# Mutating a minibinder against a phosphoserine phosphatase

The target is a phosphoserine phosphatase from Oscillospiraceae.

Target sequence: MIADLYDFDKTVFRGESGSEFWLFCLKRHPSIIRYLPKQLSGFFGCCVFHKISKKRCKELFYSYLPSIDAEREAELFWDKNAGRINEWFNPKGNDVPTIVCSASPVFQIKPICDRLGVNLLIATQMDHRTGLISGENCKGEEKVKRIGQEASGYEMRDVYTDNLVSDRPILELAKRKKYHVENGSLSEI

Starting binder: SKALRVLIGLIYIVADIFAHLFSQDDPPNKEIIKKLFNKIKSFFHENGVDEEYEKIYNFFKKHF

Structure prediction before any mutation:
């Protein structure tokens, strides 16, 4: 079986959905500002003092999720932001299945992937009630591992990404074409 | 108010930091992290709250 493979943030979507989702939720629920110290502790612990993992840093960033209905907020986020999906991304019109593989949490991007007709979403498995990650952040080599587990019957035809360094492992899966996305524009590499 | 404007500015700086972190490989690029760290420090300085920055930094330094 043949499929086309896409990263999501800055590739399919013209933005970084994790930070934008937080800002969206904060505007609607200002009280989640009380989680800012936890979010800052993630940054300092991970990136300044090198004492906690990047996975844990991400969990601390999402520690606000218990105070909101995250699945409902994700639907509303995409109601507002669906216009920032690149026009060339058209799973329903594609001649092969569309696979999205992303470090973004499943709960956060599944609503838009479902609306667009994405055939398989492989993404970070985060509990929408707690922000805790099951397994690993779905990035870099972990993407290849997850594709081998969840898309084992597929060969990747074309691969699309904005980040040629982080996504080098999935770019090497491409059997036909590799596309670099910059500001919504495609270029073959 | 000044306090509200400072808080709003900090919120957008934090969003920018995490947008960069979520885009980076593991480990993050050191030059990018340094720029982000200095951005926080400069923001506090420009708003006359250097003491609050030092309290925050030292708190995290002590606990990590």
């Amino acid at each position: 079986m043949i499929a086309d493979l896409y990263d999501f943030d800055k590739t399919v979507f013209r933005g970084e959905s994790g930070s934008e989702f937080w800002l969206f939720c904060l505007k609607r629920h200002p009280s989640i500002i009380r989680y800012l110290p936890k979010q800052l502790s993630g940054f300092f612990g991970c990136c300044v003092f090198h004492k906690i993992s990047k996975k844990r840093c991400k969990e601390l960033f999402y520690s606000y999720l218990p105070s909101i209905d995250a699945e409902r907020e994700a639907e509303l986020f995409w109601d507002k932001n669906a216009g920032r999906i690149n026009e060339w991304f058209n799973p329903k019109g594609n001649d092969v299945p569309t696979i999205v593989c992303s470090a973004s949490p499943v709960f956060q991007i599944k609503p838009i992937c479902d609306r667009l007709g994405v055939n398989l979403l492989i993404a970070t498995q985060m509990d929408h009630r707690t922000g805790l990650i099951s397994g690993e952040n779905c990035k870099g080599e972990e993407k290849v591992k997850r594709i081998g587990q969840e898309a084992s019957g597929y060969e990747m035809r074309d691969v699309y990404t904005d980040n040629l360094v982080s996504d080098r492992p999935i770019l090497e899966l491409a059997k036909r074409k590799k596309y670099h996305v910059e500001n919504g524009s495609l270029s073959e590499i | 108010s000044k306090a509200l404007r400072v808080l709003i500015g900090l919120i957008y700086i934090v969003a920018d930091i995490f947008a960069h972190l979520f885009s980076q490989d593991d480990p993050p690029n050191k030059e990018i992290i340094k720029k982000l760290f200095n951005k926080i420090k400069s923001f506090f300085h420009e708003n006359g709250v250097d003491e609050e920055y030092e309290k925050i930094y030292n708190f995290f330094k002590k606990h990590f």

All structures and binding outcomes here are computed predictions, untested by experiment.

## Step 1: Q24E + I32T + Y53H

The backbone of binder loop residue Gln24 hydrogen-bonds to target Lys54, while Ile32 and Tyr53 make no steady contact. What happens when all three change?

The trio is predicted to diminish binding greatly, so the starting binder remains the parent sequence. Glu24's backbone bonds to target Lys139 instead, and binder Asp26 loses target Lys54. The rearranged loop may be responsible, though the other mutations could disturb the fold.

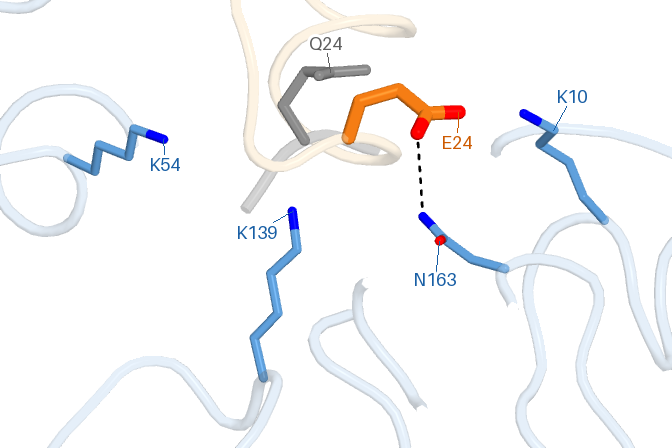
Q24E with target Lys54 and Lys139; close-ups show old side chains in gray, new ones in orange and target residues in blue. Dashes in these pictures mark polar contacts in a single prediction; the discussion ignores those that don't recur across predictions.

## Step 2: L10F + D25P + I33D

In the binder, Leu10 grazes target Leu36, Asp25 hydrogen-bonds to target Lys54 and Ser166, and Ile33 touches target Cys47. How do their replacements fare?

They are predicted to boost binding and enter the parent sequence. Phe10 reaches target Leu36 and Leu40, Pro25 rests on target Val165 and Ser166, and Asp33 forms a salt bridge with target Lys54. Fuller hydrophobic packing, a stiffer loop and charge pairing could each contribute.

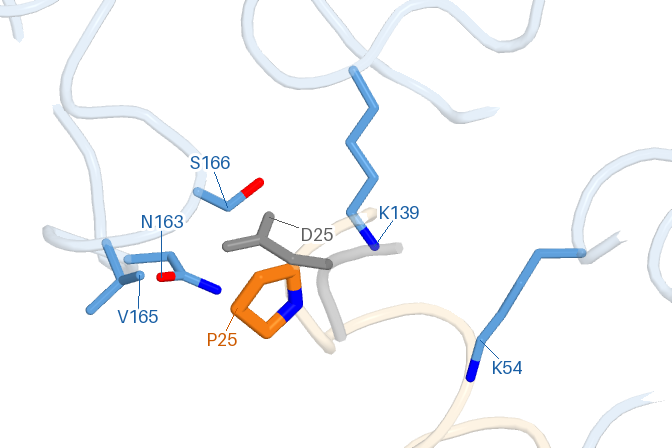
D25P with target Lys54, Val165 and Ser166.

## Step 3: A19G + F22Y + Q24P

Binder Ala19 touches target Glu16, Phe22 sits among target Glu16, Lys58 and Phe61, and the backbones of Phe22 and Gln24 now bond to target Lys139. Can these positions change?

Predicted binding diminishes, and the set is dropped. Tyr22 hydrogen-bonds to the backbone of target Lys58, but the Lys139 bonds vanish. Glycine also tends to destabilize helices, so several causes are plausible.

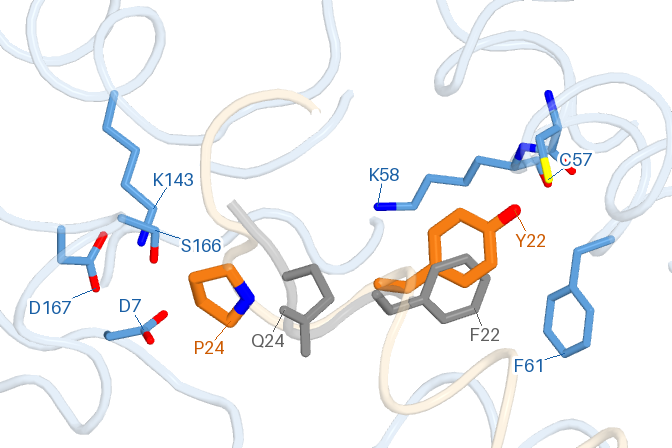
F22Y and Q24P with target Lys58, Phe61 and Ser166.

## Step 4: F22T + K30L + F64I

Besides Phe22, this step alters binder Lys30, against target His50, and the terminal Phe64, against target Ser41, Gly45, Phe49 and Lys51. What follows?

A large drop in binding is predicted, and nothing is kept. Leu30 and Ile64 stay in contact, but Thr22 hardly reaches the target. Losing the ring beside target Phe61 is a likely cause.

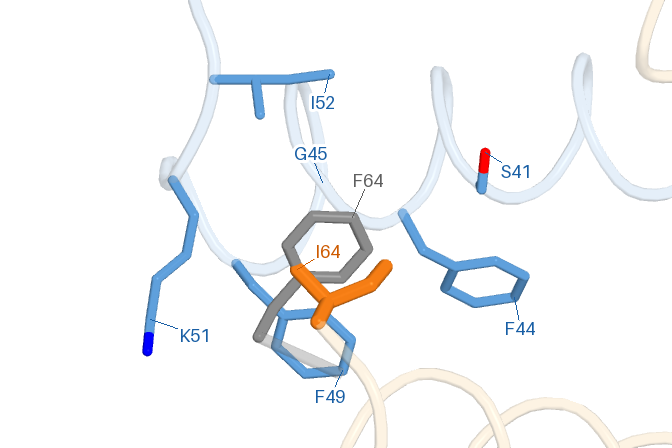
F64I with target Ser41, Phe44, Gly45, Phe49 and Lys51.

## Step 5: I40F

Binder Ile40, in the second helix, leans on target Phe43. How does an aromatic ring do here?

This mutation is predicted to boost binding and joins the parent sequence. Phe40 touches both Phe43 and Phe44 of the target. The larger side chain probably fills this aromatic patch better, even as a few nearby contacts fade.

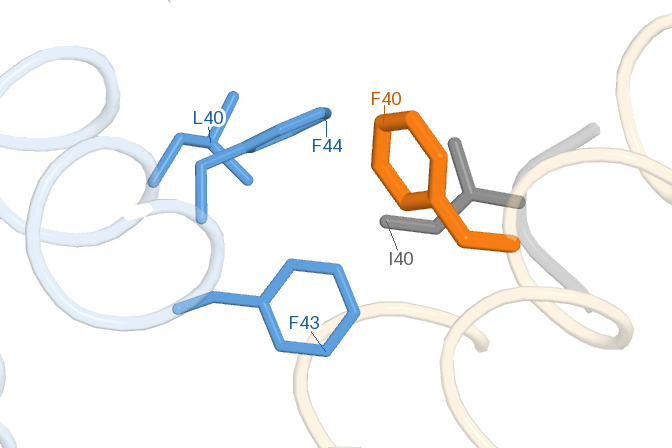
I40F with target Leu40, Phe43 and Phe44.

## Step 6: F18K + F40V + F64D

Binder Phe18 lies against target Gln39, Phe43 and Phe61, Phe40 against target Phe43 and Phe44, and Phe64 around target Phe49. What if all three rings go?

Binding is predicted to diminish sharply, so the rings stay. Lys18 leaves the aromatic patch and sits near the like-charged target Lys58, while Val40 and Asp64 cover less surface. Repulsion and lost hydrophobic burial probably add up.

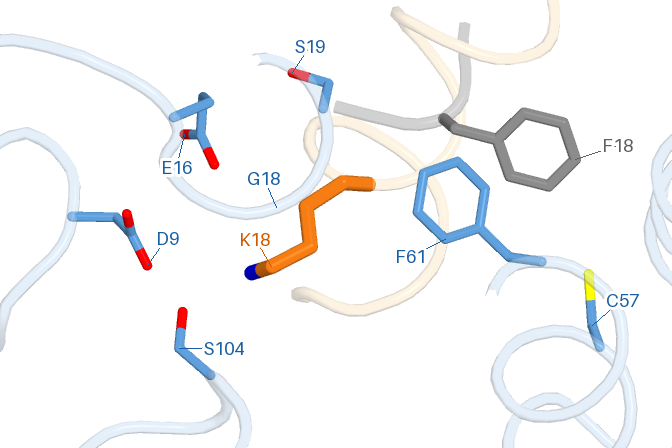
F18K with target Gly18, Cys57 and Phe61.

## Step 7: L7F

Binder Leu7, early in the first helix, has no steady contact at this stage. Does a larger residue matter?

Predicted binding holds level, and Leu7 stays. Phe7 reaches target Ile33, but this peripheral contact apparently adds little.

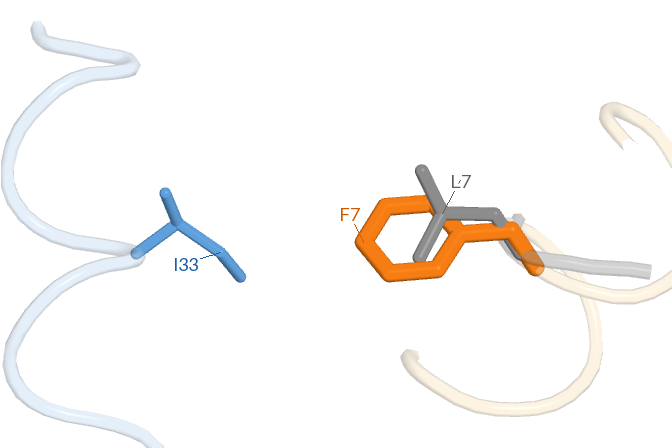
L7F with target Ile33.

## Step 8: V14L + A19K + P25G

Binder Val14 touches target Trp22 and Leu36, Ala19 touches target Glu16, and Pro25 touches target Ser166. What does this combination do?

It leaves predicted binding about the same and is not adopted. Leu14 adds target Leu40, Lys19 meets Glu16 without a salt bridge, and Gly25 loses Ser166. The effects may be small or may cancel.

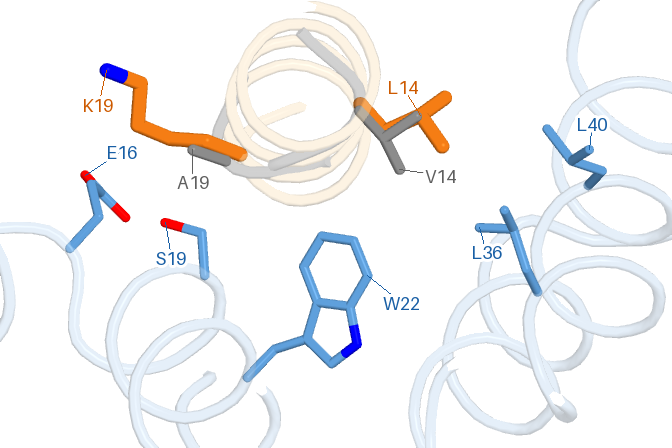
V14L and A19K with target Glu16, Trp22, Leu36 and Leu40.

## Step 9: F10H + Y12E + A19V

Along the binder's first helix, Phe10, Tyr12 and Ala19 touch target Leu36, Leu23 and Glu16, respectively. How does the helix respond?

These mutations are predicted to diminish binding severely and are discarded. Val19 still meets Glu16, but His10 and Glu12 make no steady contact. More polar side chains probably suit the target's leucines poorly.

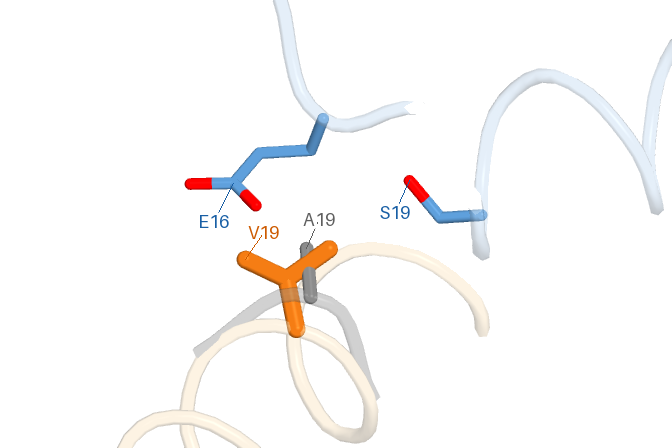
A19V with target Glu16 and Ser19.

## Step 10: Y57F

Binder Tyr57, in the third helix, rests on target Phe49. Does its hydroxyl matter?

Predicted binding hardly moves, so Tyr57 remains. Phe57 makes the same contact, suggesting that the ring does the work.

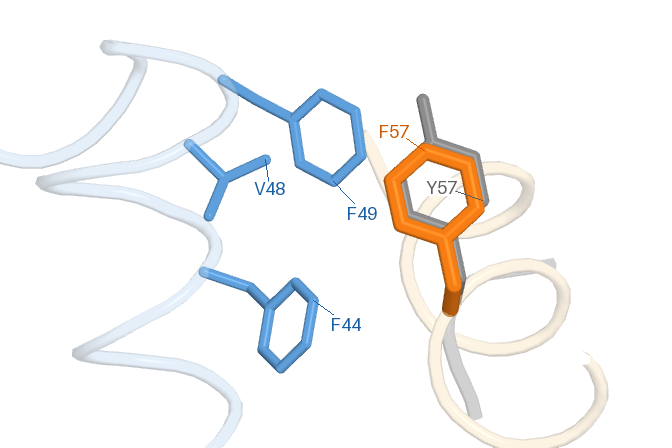
Y57F with target Phe44, Val48 and Phe49.

## Step 11: V14L + A19E + F60Y

Binder Val14 and Ala19, beside target Trp22 and Glu16, change along with Phe60, which covers target Leu40, Ser41 and Phe44. What is the net effect?

No real change in binding is predicted, and the parent sequence stands. Leu14 again reaches Leu40, and Tyr60 adds a hydrogen bond to the backbone of target Pro37. Glu19's like charge beside Glu16 may offset any gain.

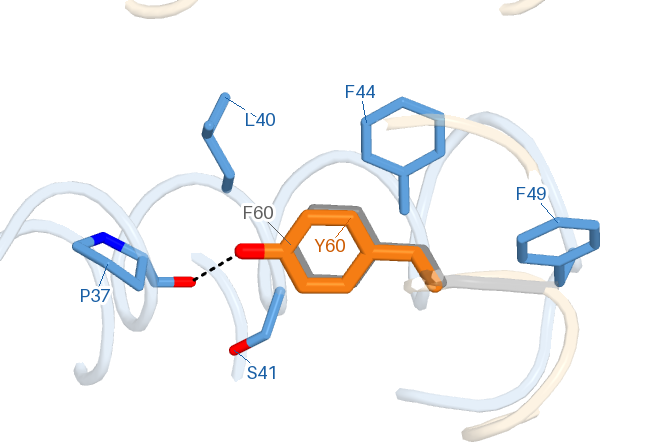
F60Y with target Pro37, Leu40, Ser41 and Phe44.

## Step 12: A19S

Binder Ala19 abuts target Glu16. Does adding a hydroxyl make a difference?

Predicted binding is essentially unchanged, and alanine stays. Ser19 touches Glu16 without forming a hydrogen bond, which may explain the indifference.

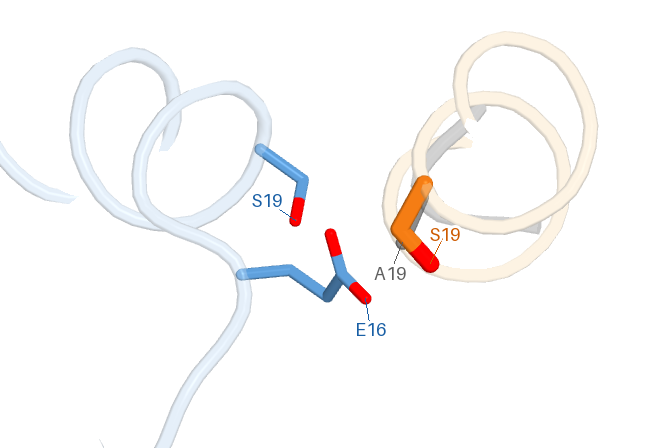
A19S with target Glu16 and Ser19.

## Step 13: S23R + L36R + Y57F

Binder Ser23 bonds through its backbone to target Asn163, binder Leu36 brushes target Phe43, and Tyr57 meets target Phe49. How does this set compare?

It is predicted to diminish binding and is set aside. Arg23 forms salt bridges with target Glu16 and Asp162, but loses Asn163 and approaches the positive target Lys10. Arg36 brings charge near Phe43. Since Y57F alone was neutral, the arginines are the likelier cause.

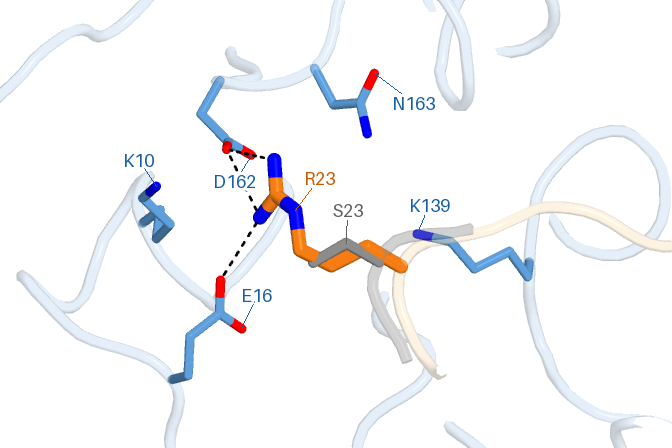
S23R with target Lys10, Glu16, Asp162 and Asn163.

## Step 14: V14L

Binder Val14 sits against target Trp22 and Leu36. What does leucine do on its own?

Binding is predicted to stay much the same, so valine is retained. Leu14 gains target Leu40 while binder Phe10 loses target Leu36, possibly an even trade.

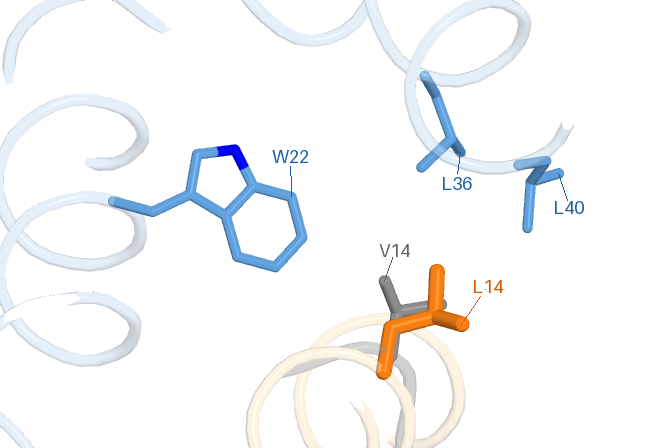
V14L with target Trp22, Leu36 and Leu40.

## Step 15: F59Y

Binder Phe59, in the third helix, has no steady target contact. Does tyrosine change anything?

The predicted effect on binding is negligible, and the mutation is not kept. Tyr59 also stays off the interface.

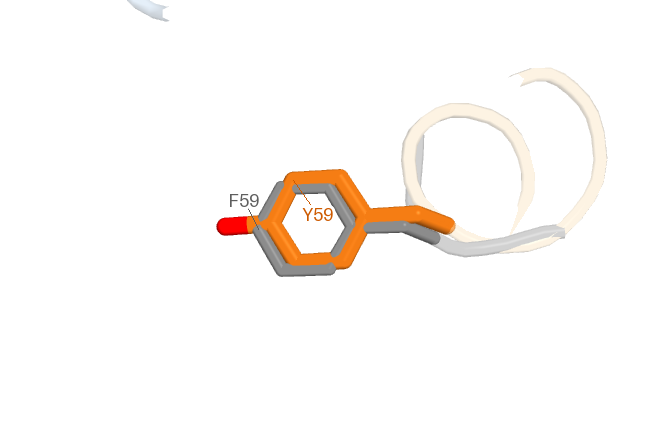
F59Y, with no target residue close enough to draw.

## Step 16: Y12L + V14Y + F60N

Binder Tyr12 touches target Leu23, Val14 touches target Trp22 and Leu36, and Phe60 covers target Leu40, Ser41 and Phe44. What comes of moving the aromatic bulk?

Predicted binding diminishes steeply, leaving the parent sequence in place. Tyr14 extends to target Gln39, Leu40 and Phe61, but Leu12 loses contact and Asn60 retains only Phe44. Those losses may outweigh the gain, or Tyr14 may crowd binder Phe18, which loses Gln39.

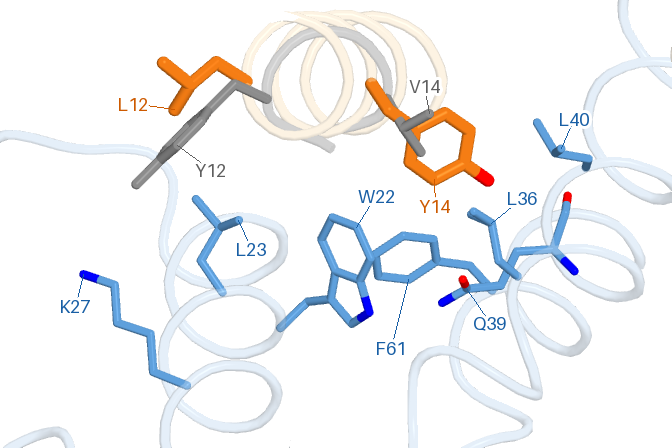
V14Y and Y12L with target Trp22, Leu23, Gln39, Leu40 and Phe61.

## Step 17: P27E + I32A + F59Y

Binder Pro27 in the loop, Ile32 in the second helix and Phe59 in the third all lack steady target contacts. What does mutating them together do?

The combination is predicted to boost binding and is carried forward. Glu27 only skims target Lys54, and Ala32 and Tyr59 stay clear, so direct contacts explain little. Binder Asp26, however, now hydrogen-bonds to target Asn137 and touches target Lys139, suggesting a repositioned loop. F59Y alone was neutral, which points tentatively to the other two.

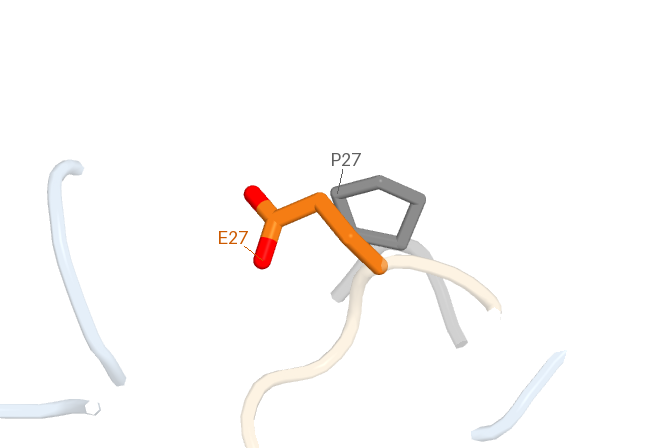
P27E, with no target residue close enough to draw.

## The resulting design

The best design carries L10F + D25P + P27E + I32A + I33D + I40F + F59Y. It is predicted to bind far better than the starting binder, with a confidently modelled interface.

Final binder: SKALRVLIGFIYIVADIFAHLFSQPDEPNKEADKKLFNKFKSFFHENGVDEEYEKIYNYFKKHF

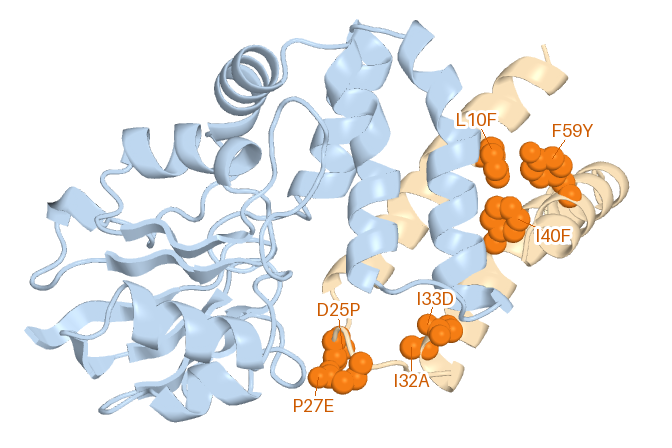
The final complex, with the target in pale blue, the binder in pale orange and side chains that differ from the start as orange spheres.

## What this target wants

The predictions favor broad hydrophobic coverage of the target's helices. Binder Ile11, Val14 and Ala15 cover target Trp22, with Phe10 and Tyr12 on neighboring leucines. Binder Phe18 and Phe22 meet target Phe61, Phe40 and Phe60 meet target Phe44, and Tyr57 and Phe64 meet target Phe49. Aromatic rings appear to suit these sites, though only I40F shows a gain in isolation.

At the polar edge, the predictions favor a small Ser23, a binder loop that hydrogen-bonds to target Lys54 and Asn137, and Asp33 near target His50 and Lys54. Binder positions 7, 19, 57 and 59 tolerate modest swaps, and position 14 accepts valine or leucine.

The predictions argue against replacing interface rings with small or charged residues, and against positive charges near target Lys10 or Lys58, although this evidence comes from combined mutations.